Editing a minibinder against an EscE/YscE/SsaE family co-chaperone

The starting design is a helical minibinder of 83 residues. It lies against the helices of its target, an EscE/YscE/SsaE family type III secretion system needle protein co-chaperone from Betaproteobacteria. All structures and binding changes here are computed, not measured.

Target sequence: MTPCRLTRIEHVLHADRDGTARDRALEKLLAAERLLRQSMRQPDSRENHQAMAAQLDACRSAAQVIERLWRRHHGGQPPWSASHSR

Starting binder: MSEEEKEIEEELERYEELLPGKSPQTKYFAKALLLLIPGASERAIRVAKLFIKKGLKDYNSPPGRIFAEALEELIEAFREEEQ

Here is the predicted structure of the unmutated complex.
């Protein structure tokens, strides 16, 4: 059994204390969204419009996953670290 | 069906909780993007293309080719950043 079950993006975000990798990932998704919007400037049919909307929703959905994964590892800091003893 | 595809589908199943109410096409495309963001390795590209093909099969949609072409450009850009 492999010791690591995390996906690669989870592994990167877990190490990302200051959010630098999170922000770079979000920038890549914004670039993907921009490319898709350029493809939508000349929609041929209503079906193509709906499919392109789903592709844009995928970019937003991936960004939400990245933000939620980052918060899961870093936003839930321990509320109590009052004392430690050995 | 290959063991690699089964392992990757299992790894990405936990993202279903983070994608509530999304269509299967949206889920497959989002998972493909998430595979590529940390780095466009040969394995990540191969699996991302499989997920895009699954989204196309589910909806029989020509616009999936537009998304695949955009993804090819993103793959190239991701590789340039790794230098």
């Amino acid at each position: 059994m492999t010791p690591c079950r995390l996906t690669r993006i989870e592994h990167v975000l877990h190490a990302d204390r200051d959010g630098t990798a999170r922000d770079r990932a979000l920038e890549k998704l914004l670039a993907a969204e921009r490319l898709l919007r350029q493809s939508m400037r000349q929609p041929d049919s209503r079906e193509n419009h709906q499919a392109m909307a789903a592709q844009l929703d995928a970019c937003r959905s991936a960004a939400q996953v990245i933000e939620r994964l980052w918060r899961r590892h870093h936003g839930g800091q321990p509320p109590w670290s009052a004392s430690h003893s050995r | 069906m290959s063991e690699e595809e089964k392992e990757i589908e299992e790894e990405l199943e936990r993202y279903e909780e983070l994608l509530p109410g999304k269509s299967p096409q949206t889920k497959y495309f989002a998972k493909a993007l998430l595979l590529l963001i940390p780095g466009a390795s040969e394995r990540a590209i191969r699996v991302a293309k499989l997920f895009i093909k699954k989204g196309l099969k589910d909806y029989n949609s020509p616009p999936g080719r537009i998304f695949a072409e955009a993804l090819e450009e993103l793959i190239e850009a991701f590789r340039e950043e790794e230098q």

The binder's second helix sets L33 against target L29, A58, C59 and A62, L34 against target A62, V65 and I66, and I37 against target A25, K28 and L29. Its first helix reaches target R5, T7, E10 and L69, while its fourth runs past target K28, A32, M52 and Q55. Each mutant carries one edit to the binder and is compared with the parent sequence, the best design up to that point.

Hypothetically, would Y to L at position 15 make this binder worse at binding the target or better?

Prediction: Better. In the first helix, tyrosine hydrogen bonds to target T7 and rests on L69. Leucine gives up the hydrogen bond but packs against target T7, E10 and L69. Binder L12 also gains contact with target T7, while binder L18 leaves target R68. The smaller nonpolar side chain may let the helix settle more snugly. This mutant becomes the parent sequence.

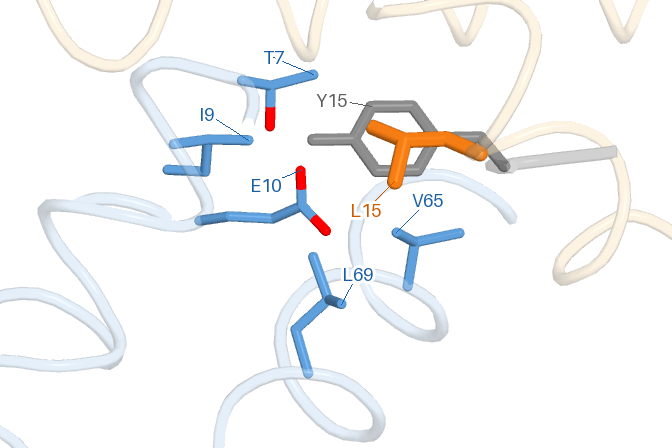
Y to L at position 15 near target T7, E10 and L69, with the old side chain gray, the new one orange and target residues blue. Only one of the repeated predictions is pictured each time, with dashes for its possible hydrogen bonds; some don't hold up in repeat predictions, and the text doesn't count them.

Does I to Q at position 37 leave the binder's predicted affinity intact?

Prediction: No, affinity drops sharply. Isoleucine, in the second helix, lies against target A25 and L29 and makes a backbone hydrogen bond to K28. Glutamine meets target I9 instead, and neighbouring binder P38 loses target R8 and I9. A polar amide is probably a poor match for this nonpolar patch. I37 stays.

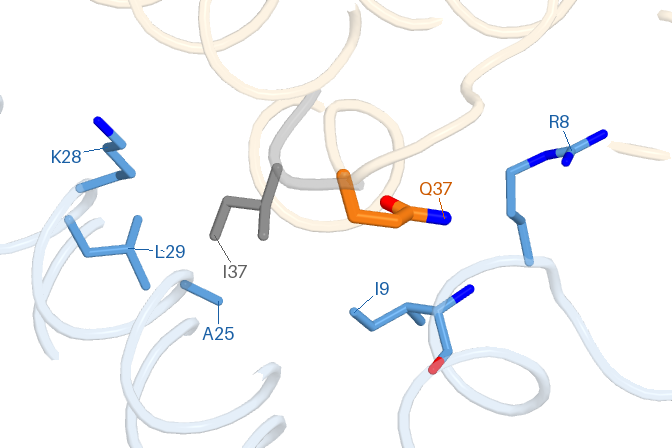
I to Q at position 37, with target R8, I9, A25, K28 and L29.

What consequence does F to M at position 78 have for modelled binding?

Prediction: Essentially none. Either side chain reaches from the fourth helix to target K28, which suggests that this contact needs no aromatic ring. The parent sequence keeps F78.

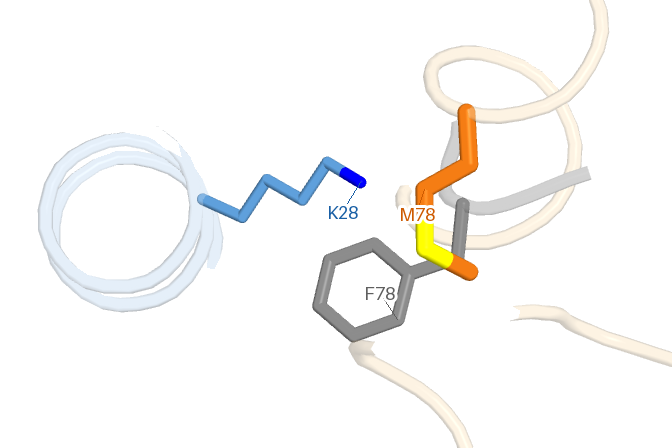
F to M at position 78 beside target K28, with the old binder overlaid on the new pose.

Would F to M at position 29 be expected to make binding worse or better?

Prediction: Neither better nor worse. Phenylalanine in the second helix contacts target A54 and Q55, whereas methionine shifts to A58. One hydrophobic contact seems to stand in for another, and the edit is not kept.

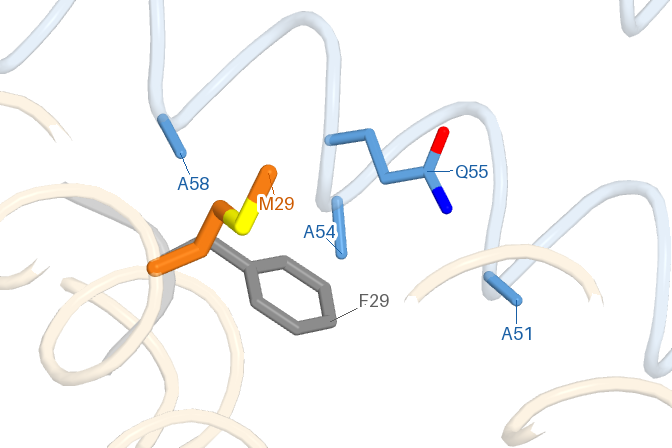
F to M at position 29, with target A54, Q55 and A58.

Does I to E at position 66 leave computed affinity intact?

Prediction: Yes, affinity is about the same. Isoleucine in the fourth helix leans on target M52, while glutamate only grazes target S39, M40 and R41. The lost packing appears dispensable, but the parent sequence stays as it is.

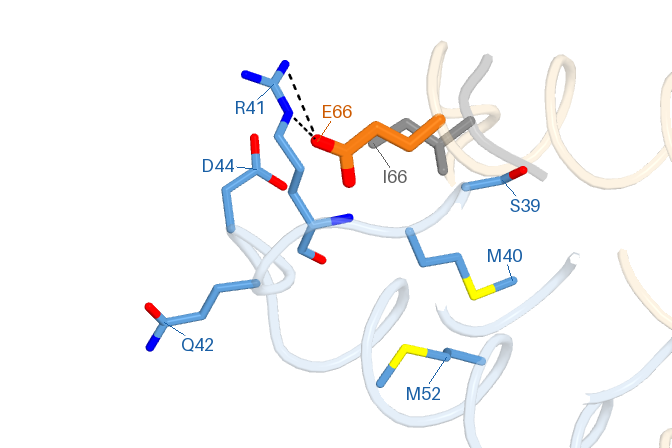
I to E at position 66, with target S39, M40, R41 and M52.

What does E to Q at position 7 do to predicted binding?

Prediction: Binding is practically unchanged. A salt bridge from the first helix to target R5 gives way to a hydrogen bond and packing with the same arginine. The neutral amide seems an adequate partner, though it is not adopted.

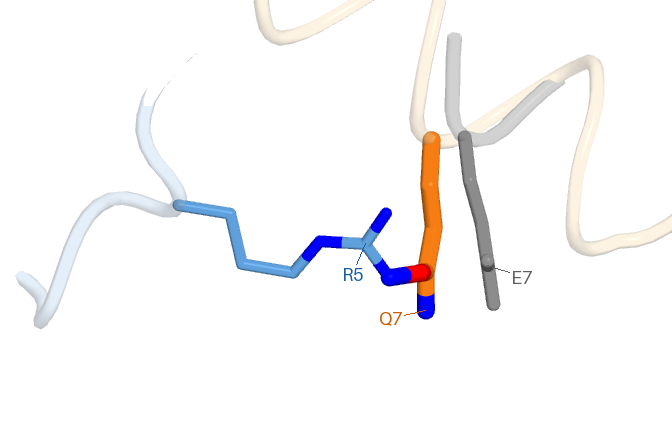
E to Q at position 7 beside target R5.

Hypothetically, would F to N at position 29 make binding worse or better?

Prediction: Worse. The ring covers target A54 and Q55, but asparagine scarcely reaches these or A58. Binder E7 and E11 also lose their salt bridges to target R5, as E11 turns toward target T7 and R8. Since methionine is tolerated, position 29 probably needs a sizeable nonpolar side chain. F29 stays.

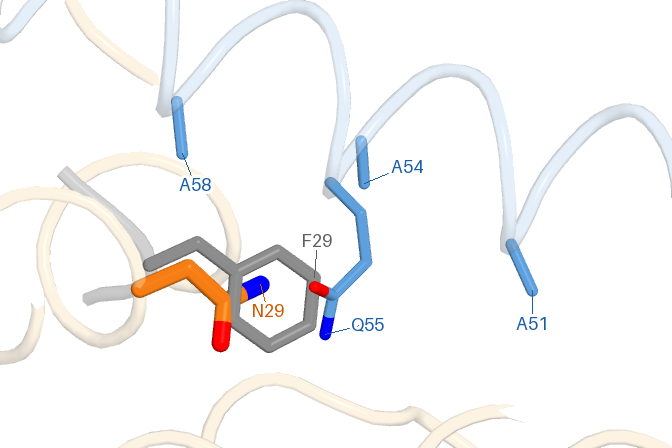
F to N at position 29, with target A54, Q55 and A58.

Is modelled affinity intact after G to S at position 64?

Prediction: Yes, it is essentially intact. Neither residue makes lasting contact with the target from this spot in the fourth helix, so the added hydroxyl presumably has little to offer. Glycine is retained.

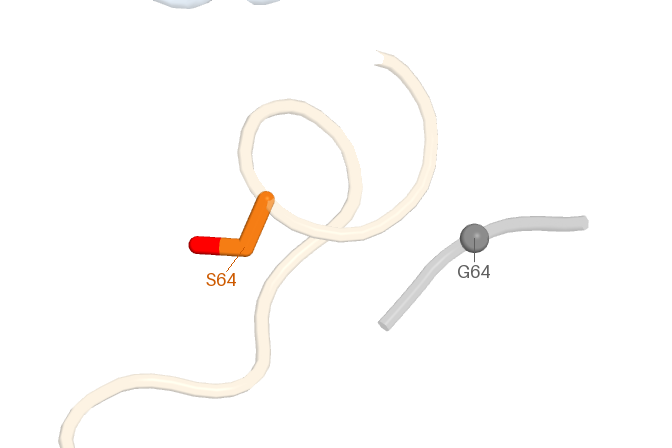
G to S at position 64, with the old binder overlaid on the new pose and no target residue near enough to show.

What consequence does S to Y at position 61 have for computed binding?

Prediction: None of note. This loop serine has no stable contact with the target, and even the much larger tyrosine only brushes target E47. The ring apparently finds little surface to cover, and the mutant is set aside.

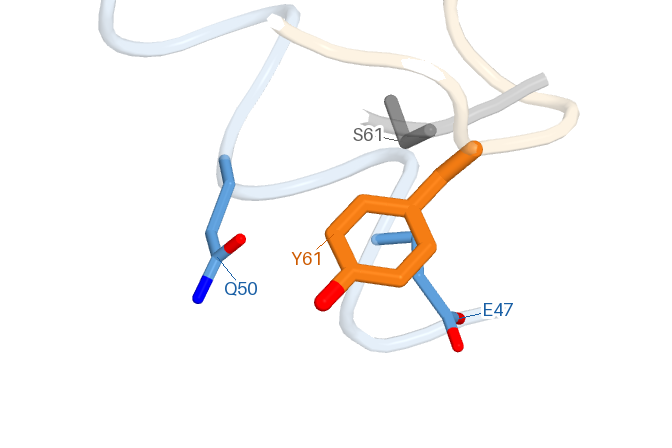
S to Y at position 61, with target E47 and Q50.

Would S to N at position 61 make predicted binding worse or better?

Prediction: Neither. Like serine, asparagine forms no persistent contact with the target. Together with the tyrosine mutant, this suggests a permissive position at the edge of the interface. The binder keeps S61.

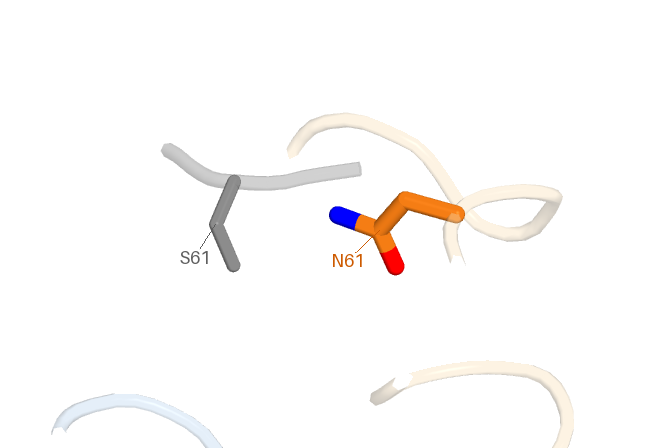
S to N at position 61, with the old binder superimposed on the new pose and no target residue in range.

Does F to L at position 67 leave expected affinity intact?

Prediction: Yes, affinity holds. Leucine preserves the fourth helix's packing against target A51 and Q55, and binder L71 now touches target Q55 as well. A smaller hydrophobic group seems sufficient, but brings no advantage, so F67 remains.

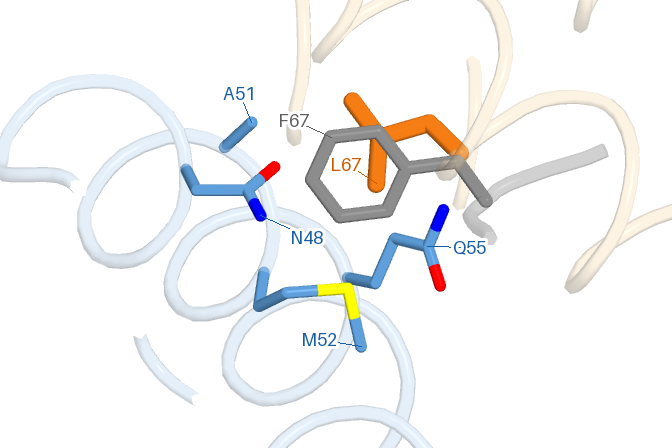
F to L at position 67, with target A51, M52 and Q55.

What effect does R to D at position 14 have on modelled binding?

Prediction: Little or none. From the first helix, arginine touches target C4, hydrogen bonds to the backbone of R5 and forms a salt bridge with E10. Aspartate keeps none of this. Packing shifts elsewhere, but the contacts do not clearly explain why the loss is tolerated. The edit is not carried forward.

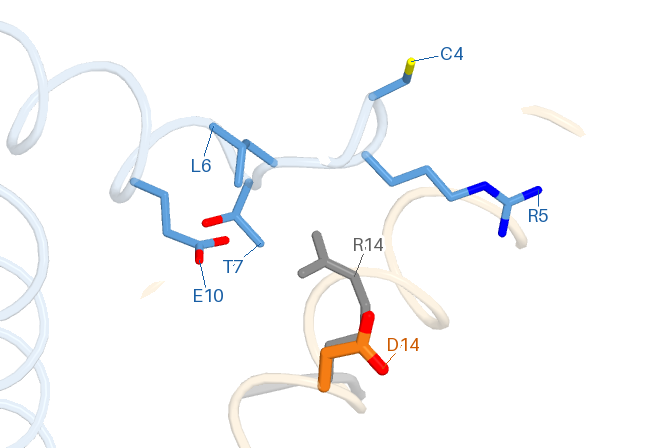
R to D at position 14, with target C4, R5 and E10.

Hypothetically, would E to K at position 11 weaken binding or strengthen it?

Prediction: Neither. Glutamate in the first helix forms a salt bridge with target R5. Lysine cannot, though it lies along target R5 and T7. Binder E7 also loses its bridge to target R5, while binder E82 gains one to target K28. Charge pairing with that arginine appears to matter little, and E11 stays.

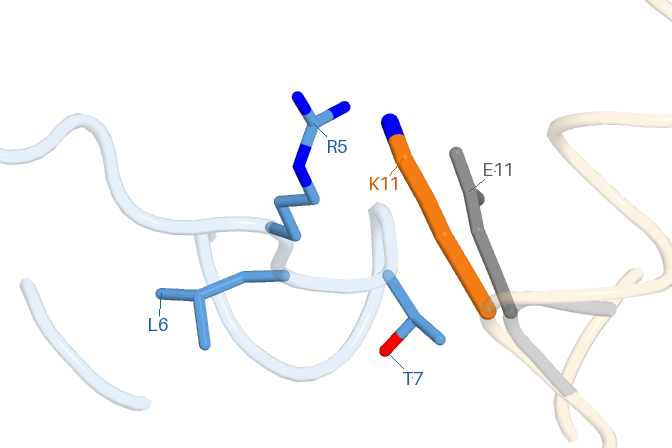
E to K at position 11, with target R5, L6 and T7.

Does predicted affinity stay intact with E to A at position 7?

Prediction: Yes, it is about the same. Alanine still touches target R5 but cannot form glutamate's salt bridge. As with glutamine, the result suggests that this position needs no negative charge. The parent sequence is unchanged.

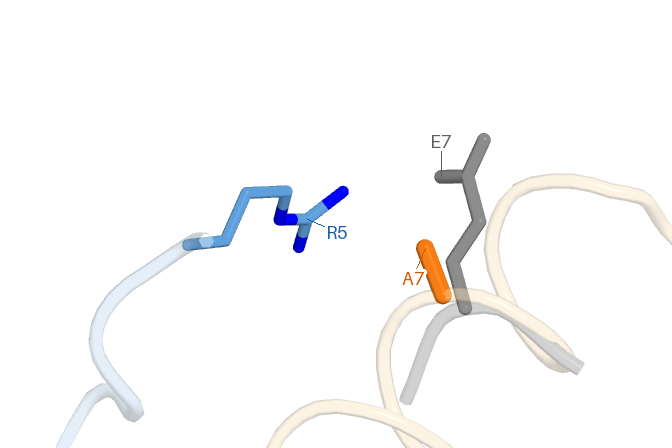
E to A at position 7 beside target R5.

What consequence does A to I at position 40 have for computed binding?

Prediction: Binding becomes much stronger. Neither alanine nor isoleucine holds a contact with the target from this loop. Elsewhere, binder I37 gains packing with target K28, binder E11 reaches target T7, and binder F29 moves from target A54 to A58, while binder T26 loses a hydrogen bond to target D57. These shifts do not readily explain so large a gain. The bulkier side chain might brace the loop after the second helix. This mutant becomes the parent sequence.

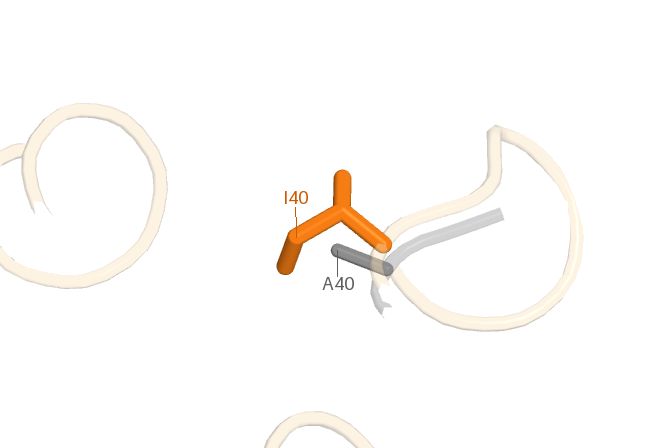
A to I at position 40, with no target residue near enough to show.

Would L to N at position 34 be expected to make binding worse or better?

Prediction: Far worse. Leucine in the second helix nestles against target A62, V65 and I66. The mutant cannot be placed reliably on the target, so its contacts are unknown. A polar amide would likely be costly to bury against these nonpolar side chains. L34 stays.

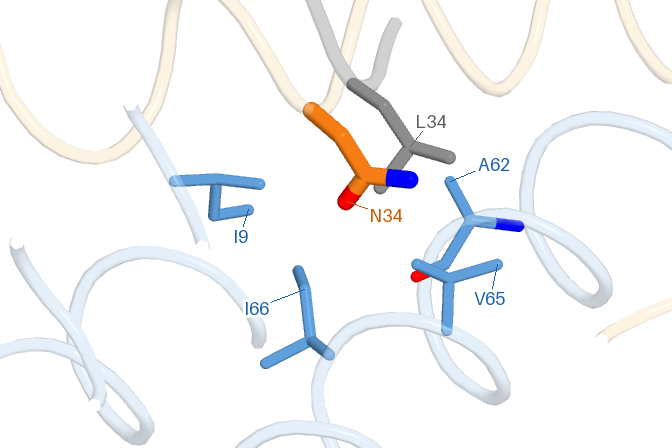
L to N at position 34, with target A62, V65 and I66.

Does E to Q at position 11 leave modelled affinity intact?

Prediction: Yes, affinity is essentially intact. In the current parent sequence, glutamate lies against target R5, L6 and T7, and glutamine retains R5 and T7. Binder R14 loses its salt bridge to target E10, again suggesting that charge pairs here are optional. The edit is not kept.

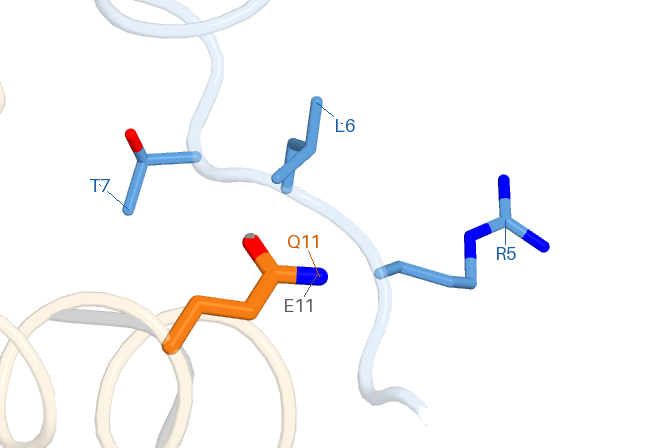
E to Q at position 11, with target R5, L6 and T7.

What does E to D at position 73 do to predicted binding?

Prediction: Binding stays about the same. Glutamate in the fourth helix hydrogen bonds to target S39, whereas the shorter aspartate touches target L35. The hydrogen bond seems to contribute little, and E73 is retained.

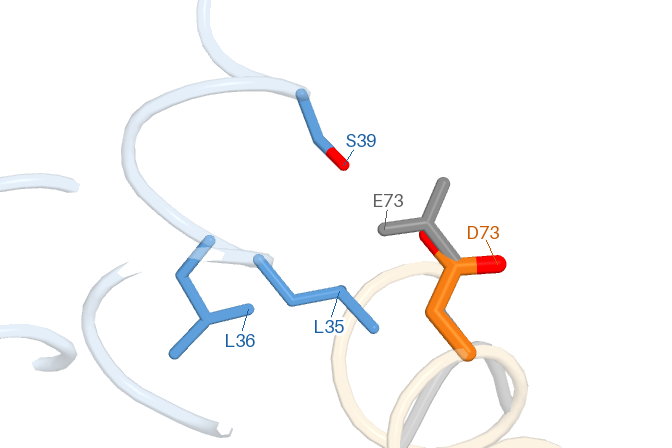
E to D at position 73, with target L35, L36 and S39.

The best design combines Y to L at position 15 with A to I at position 40. It is predicted to bind far better than the starting design, and its interface is modelled with confidence.

Final binder: MSEEEKEIEEELERLEELLPGKSPQTKYFAKALLLLIPGISERAIRVAKLFIKKGLKDYNSPPGRIFAEALEELIEAFREEEQ

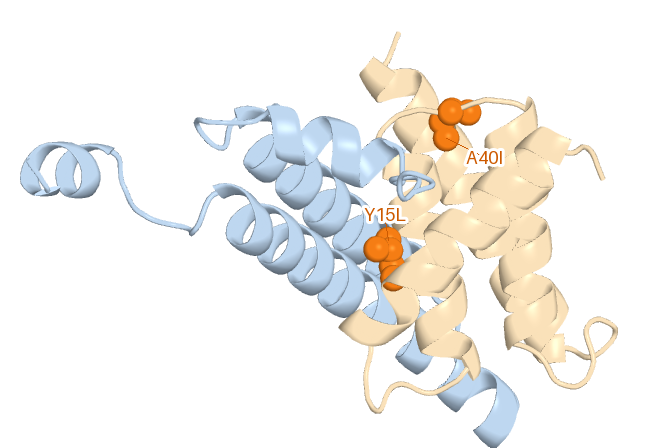
The final complex, with the target pale blue, the binder pale orange and the side chains that differ from the start as orange spheres.

The predictions favor a binder whose second helix presents a hydrophobic face to this target. Binder L34 covers target A62, V65 and I66, and binder I37 covers target A25, K28 and L29. Binder L33 packs alongside them, though no mutant tests it. Position 29 accepts phenylalanine or methionine near target A58. Leucine is preferred to tyrosine at position 15, against target T7 and L69, and isoleucine is strongly preferred to alanine at position 40, apparently through an indirect effect.

The edits to avoid are polar amides at binder positions 34 and 37 and, less severely, at 29. The charged residues at binder positions 7, 11 and 14 can each be replaced with little predicted effect, and the edits tried at 61, 64, 66, 67, 73 and 78 are similarly neutral. Modelled binding appears to depend more on central nonpolar packing than on any of the salt bridges tested around it.